Q: What surface does this minibinder cover on its target, the uncharacterized protein MT2299 from Mycobacterium tuberculosis?

The target: MPIATVCTWPAETEGGSTVVAADHASNYARKLGIQRDQLIQEWGWDEDTDDDIRAAIEEACGGELLDEDTDEVIDVVLLWWRDGDGDLVDTLMDAIGPLAEDGVIWVVTPKTGQPGHVLPAEIAEAAPTAGLMPTSSVNLGNWSASRLVQPKSRAGKR

The starting binder: QQLAAALSPAARLALYRREAPEIVEEYRRKYGGEMNPEKFSKFATNYERKEERKEKQKELKKKKQQ

This is the structural model for those sequences.
Amino acid sequence: MPIATVCTWPAETEGGSTVVAADHASNYARKLGIQRDQLIQEWGWDEDTDDDIRAAIEEACGGELLDEDTDEVIDVVLLWWRDGDGDLVDTLMDAIGPLAEDGVIWVVTPKTGQPGHVLPAEIAEAAPTAGLMPTSSVNLGNWSASRLVQPKSRAGKR
Amino acid sequence: QQLAAALSPAARLALYRREAPEIVEEYRRKYGGEMNPEKFSKFATNYERKEERKEKQKELKKKKQQ
């Protein structure tokens, strides 16, 4: 018997002002527009990546981040990128391969003051050379995320 | 493995041809044609960082399973 009376769960959260701590996590996923059941591939993971951001994304899409070896059509590529990682344009061109036509690449870079920082403007300047259009950027703690998409065929109609 | 990132691009390419020819072959598959030492140098940096990070992530997964 689990007892002890104890633990029935009086509640870790009921104390005084009971606040669910998931607020921070839902903010990250919302800023990135993550939807349930999206397939999200992670590029550039290293020990400096932010586990809270990763966890928020996984919770929102309902699955684990896929590694680079995954053989799937990908809705979102999450690319962690730092100054010194190599050739950004070539990396972006590689990431387009598995990307769905309407998919998004989020390039996540350290902010000023962090090791390896890269300004969002640098990502926006590089994107067209890789055939991508920069659309927006958001702040995620000590990281910035820049949104890149593929140009669509112009339908020309409504 | 970080082969000699401080060398000139031409010296670096020569070193890779000797010590890690498989990376030179991957470059040739991707870009074709004549080798460009400057471009190869950036490619090799990318390749080695990817391999290093894969190894770190594999080790982290082992620890989490414990």

A: It covers an acidic patch of loops and a neighboring helix, with a tryptophan among the carboxylates. The binder meets it mainly with its third helix, assisted by the second. All structures and outcomes here are computed predictions, not measurements.

Q: The first round pairs Pro37Lys with Gln57Lys, both in the binder's third helix. How does it fare?

A: It ranks better than the start and becomes the baseline. Gln57 rests against target Trp45. Lys57 keeps that contact and adds salt bridges to target Glu42 and Asp67, despite the like charge of target Arg54 nearby. Position 37 has no lasting target contact either way, though removing a proline may steady the helix. Either replacement could be responsible.

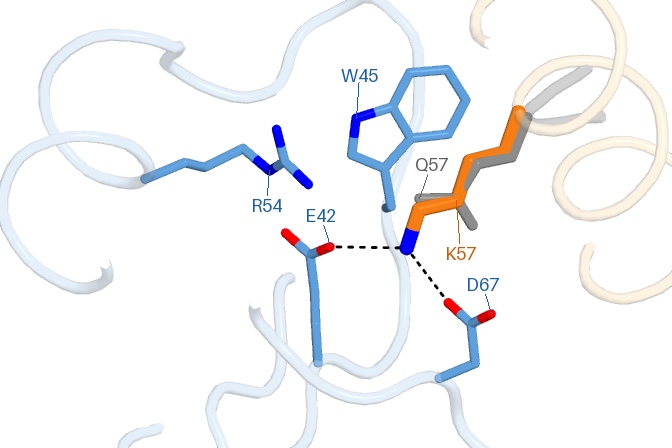
Gln57Lys, with the old side chain gray, the new one orange, and target Glu42, Trp45, Arg54 and Asp67 blue. Throughout, dashed lines are the polar contacts of just the one model drawn; some don't hold up in repeat predictions, and the text doesn't count them.

Q: What about Asn46Thr with Lys50Arg, in the same helix?

A: Predicted affinity increases, and both join the baseline. Thr46 keeps asparagine's hydrogen bond to the backbone of target Asp87 but gives up target Gly86 and Thr91. Arg50 retains lysine's salt bridge to target Glu68 while also bridging to Asp94 and lying against Trp43. Its broad guanidinium group plausibly suits this mix of acids and an aromatic ring, but the credit belongs to the pair.

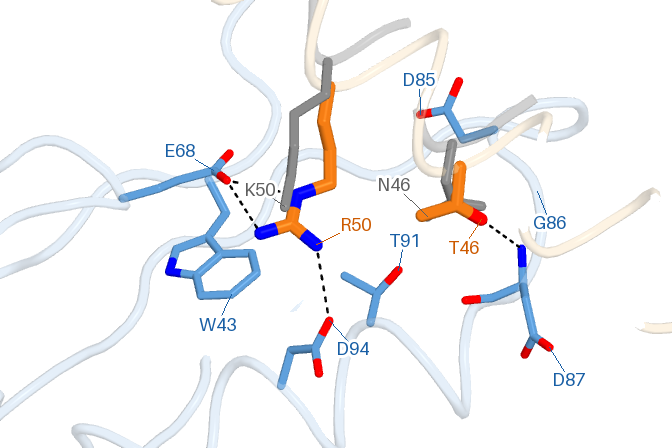
Asn46Thr and Lys50Arg, with target residues including Trp43, Glu68, Asp87, Thr91 and Asp94.

Q: And Arg53Asp, a turn farther along?

A: It ranks far worse, so the baseline stands. Arg53 nestles against target Gly44, Trp45, Asp46 and Arg82, forming salt bridges with Asp46 and Asp85. Aspartate is much shorter and would bring negative charge toward those acids, a likely cause. The variant cannot be placed reliably, so its contacts are unknown.

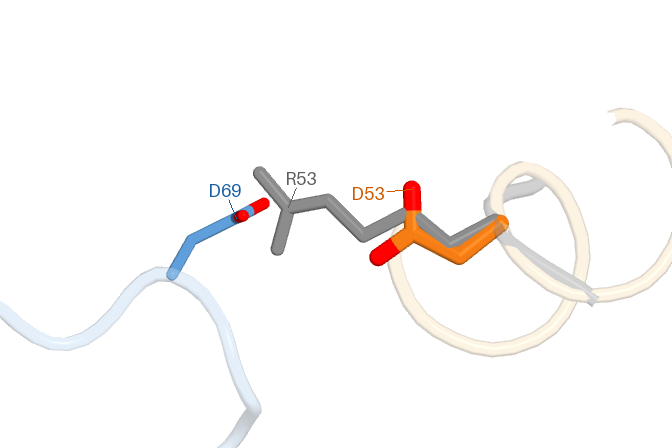
Arg53Asp with target Asp69, the old binder overlaid on the new pose.

Q: What happens with Ser41Arg and Glu51Leu, also in the third helix?

A: The pair is predicted to be harmless but brings no gain, and is not kept. Neither position engages the target steadily, before or after. Elsewhere, binder Lys54 gains a salt bridge to target Asp69, while some packing against target Asp90 and Asp46 disappears.

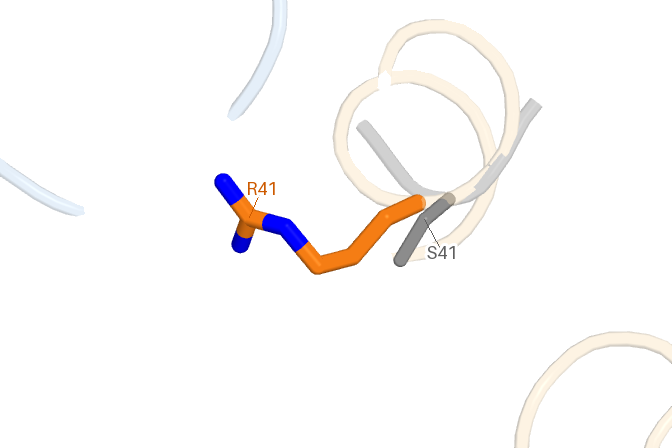
Ser41Arg, with no target residue near enough to draw.

Q: How do Lys56Trp and Lys57Glu do together?

A: They score far below the baseline and are dropped. In the baseline, Lys56 pairs with target Asp46, and Lys57 with target Glu42 and Asp67. Trading these amines for a bulky ring and an acid probably spoils the charge match. No dependable bound structure emerges, and the blame cannot be divided.

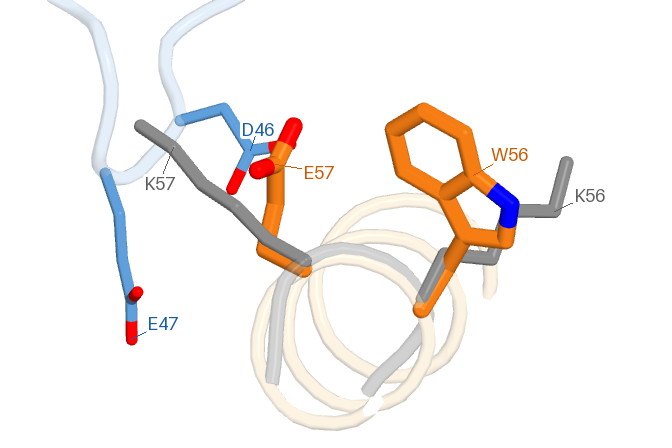
Lys56Trp and Lys57Glu with target Asp46 and Glu47, the old binder overlaid on the new pose.

Q: Over in the second helix, what does Tyr31Lys do?

A: Predicted affinity is about unchanged, and tyrosine stays. Tyr31 touches target Asp90 and hydrogen-bonds to it, whereas lysine forms a salt bridge there. The two ways of meeting this acid seem comparable, though other contacts change too, including loss of the bridge from binder Lys39 to target Asp87.

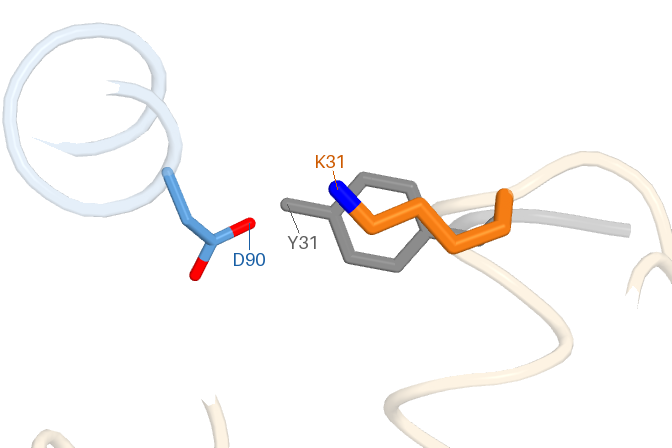
Tyr31Lys beside target Asp90.

Q: This round combines Lys30His in the second helix with Arg53Lys in the third. What is the result?

A: The pair is expected to reduce affinity greatly and is discarded. Lys30 bridges to target Asp90 and Asp94, which a mostly neutral histidine would do poorly. Lysine at 53 keeps the charge but lacks the flat, branched tip with which arginine can span target Asp46 and Asp85. Either loss could matter, and the variant's placement is too uncertain to say more.

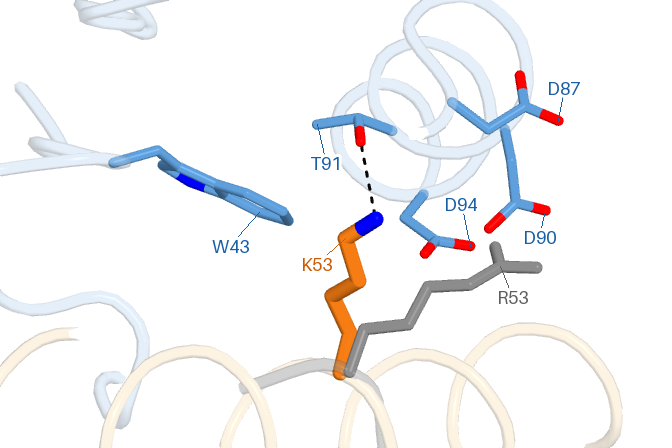
Arg53Lys with target Trp43, Asp87, Asp90, Thr91 and Asp94, the old binder overlaid on the new pose.

Q: And Pro9Ala in the first helix, with Thr45Glu in the third?

A: That design ranks worse, so neither is carried forward. Position 9 makes no steady target contact in either form. Thr45 sits against target Gly86, a contact glutamate loses, and binder Arg53 also slips off target Trp45. An added acid may be unwelcome beside this acidic loop, though an effect of Pro9Ala cannot be excluded.

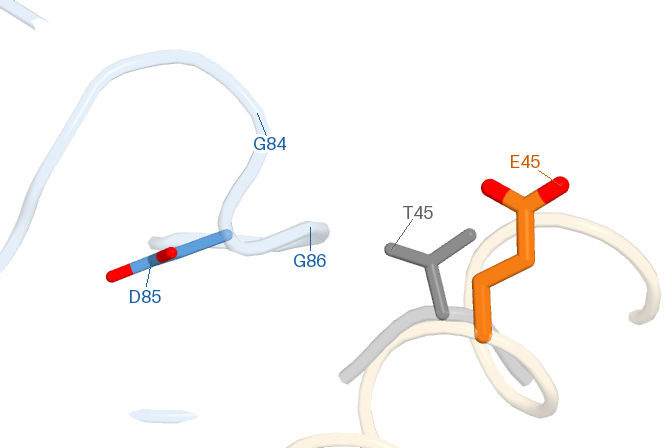
Thr45Glu with target Gly84, Asp85 and Gly86.

Q: What comes of Lys42Arg with Thr46Arg, both in the third helix?

A: Predicted affinity decreases sharply, and the baseline holds. Lys42 and Thr46 both contact target Asp87. In the variant, the binder shifts: both arginines pair with target Asp90, and Arg46 also with Asp94. Binder Lys30 loses its bridges to those same acids, so the new salt bridges appear to come at the expense of the existing arrangement.

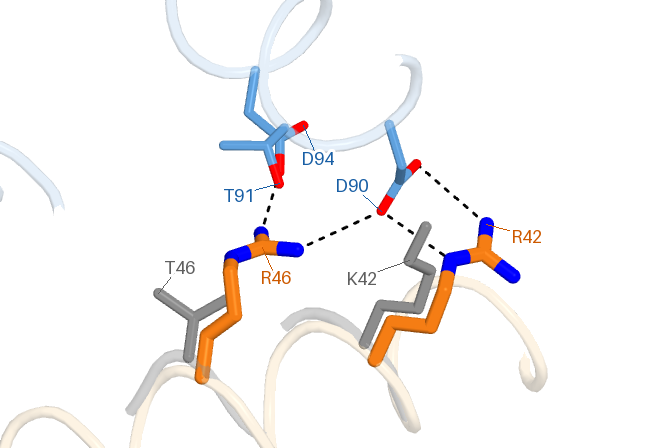
Lys42Arg and Thr46Arg with target Asp90, Thr91 and Asp94, the old binder overlaid on the new pose.

Q: What if Thr46Arg comes with Lys57Arg instead?

A: This also ranks far worse and is set aside. Arg46 trades the backbone hydrogen bond at target Asp87 for contacts with Thr91 and Asp94. Arg57 keeps target Glu42 and Trp45 but loses Asp67. Binder Lys30, Lys39 and Thr45 lose contacts as well. Thr46Arg is common to both setbacks, suggesting that a long side chain fits poorly there, although it never appears alone.

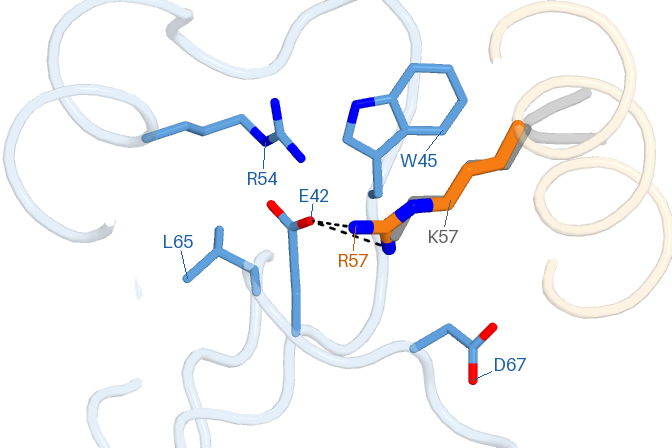
Lys57Arg with target Glu42, Trp45, Arg54, Leu65 and Asp67.

Q: How does Val24Phe, in the second helix, compare?

A: It is predicted to be harmful, so valine remains. Neither side chain holds a target contact. Binder Tyr31 loses its packing against target Asp90 while binder Lys54 gains a bridge to target Asp69, which does not clearly explain the result.

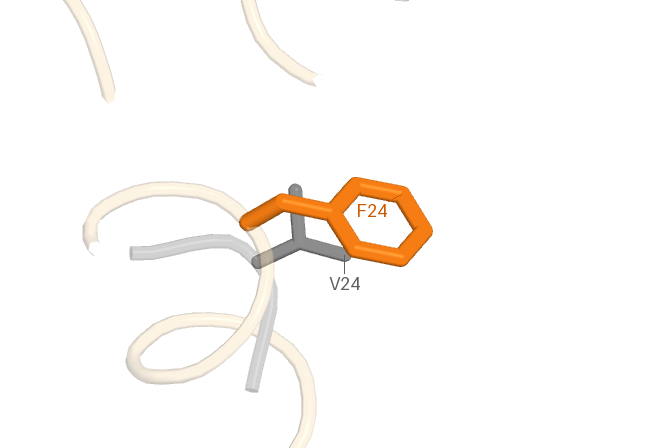
Val24Phe, with no target residue within drawing range.

Q: And Glu51Arg, in the third helix?

A: It is expected to enhance affinity and enters the baseline. Neither glutamate nor arginine contacts the target steadily, but binder Lys54, a turn away, gains salt bridges to target Glu68 and Asp69. The charge reversal may free Lys54 or improve attraction to the acidic surface. Since Glu51Leu with Ser41Arg brings no gain, merely removing the acid may not suffice.

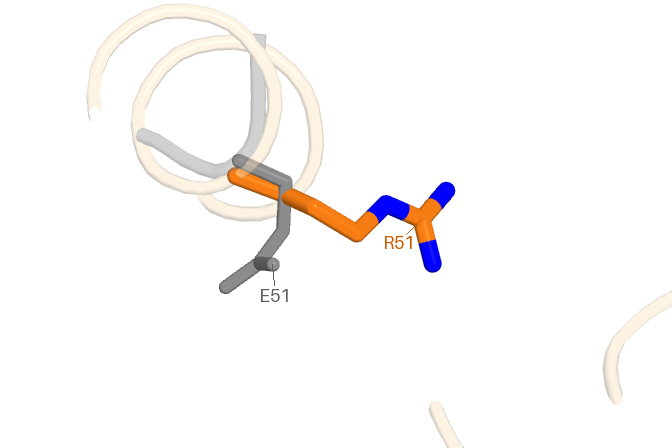
Glu51Arg, with no target residue close enough to show.

Q: What about Ala6Gly, in a loop, together with Lys57Met?

A: The design scores about level with the new baseline and is not adopted. Position 6 has no lasting target contact either way. Methionine keeps the contact with target Trp45 but forfeits the bridges to Glu42 and Asp67. In this background, those bridges may matter less than a flexible chain lying along the tryptophan.

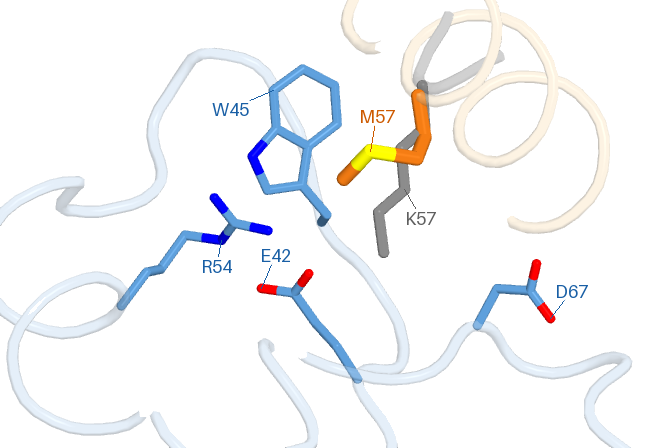
Lys57Met with target Glu42, Trp45, Arg54 and Asp67.

Q: How does Lys42Arg do by itself?

A: It ranks about the same, and lysine is retained. Both side chains lean on target Gly86 and Asp87. This points further toward Thr46Arg as the trouble in their earlier pairing, although the baseline now differs at position 51.

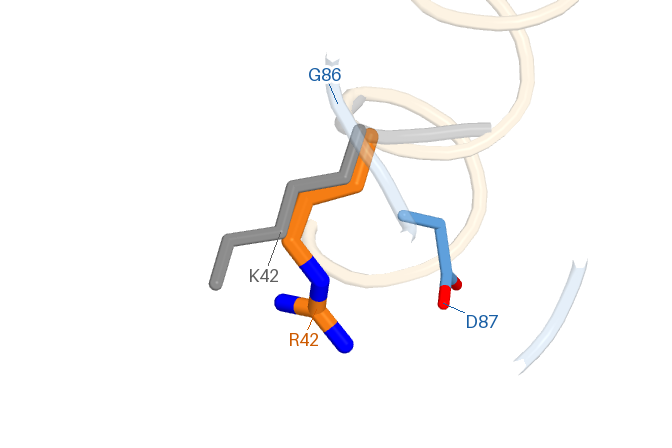
Lys42Arg beside target Gly86 and Asp87.

Q: And Lys57Phe?

A: It scores below the baseline and is not kept. Phenylalanine touches target Trp45 and Asp67 but cannot make lysine's salt bridges. Methionine also lacks them without an evident penalty, so the rigid, bulky ring is a likelier cause than lost charge alone.

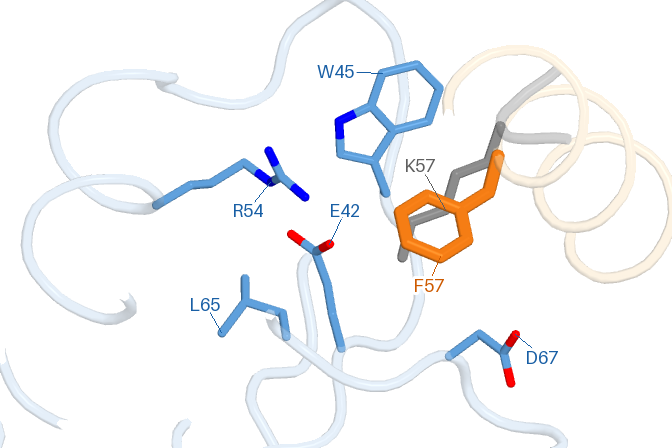
Lys57Phe with target Glu42, Trp45, Arg54, Leu65 and Asp67.

Q: Which design comes out best overall?

A: The one carrying Pro37Lys, Asn46Thr, Lys50Arg, Glu51Arg and Gln57Lys. It ranks far better than the start, and its interface is predicted with confidence.

Its sequence: QQLAAALSPAARLALYRREAPEIVEEYRRKYGGEMNKEKFSKFATTYERRRERKEKKKELKKKKQQ

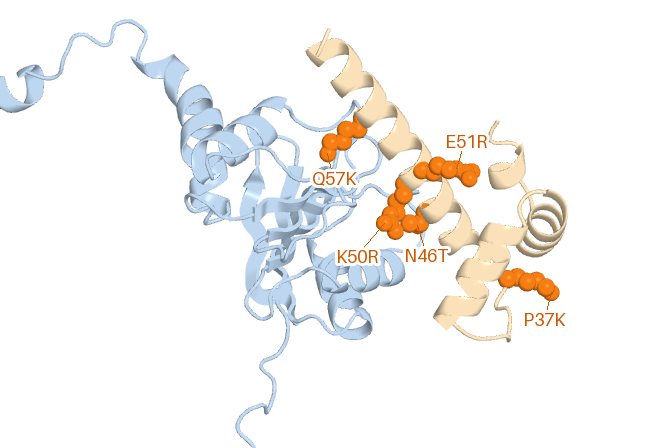
The final complex, with the target pale blue, the binder pale orange, and side chains that differ from the start as orange spheres.

Q: So what does this target want from a binder?

A: The predictions favor a positively charged helix whose side chains also fit in shape. At its center, binder Arg53 spans target Asp46 and Asp85, and binder Arg50 links target Glu68 and Asp94 beside Trp43. The binder's Arg49 and lysines at 30, 39, 54, 56 and 61 meet surrounding acids, and arginine at 51 appears to help indirectly.

They also favor small threonines at binder positions 45 and 46, against the loop around target Gly86, and a flexible lysine or methionine at 57, which joins binder Leu60 against target Trp45. Binder position 31 accepts tyrosine or lysine, and 42 lysine or arginine.

They disfavor aspartate at 53 and phenylalanine at 24 or 57. On the weaker evidence of paired replacements, they also argue against arginine at 46, acids at 45 or 57, and giving up Lys30, Arg53 or Lys56. Added positive charge is not expected to help when it displaces contacts already in place.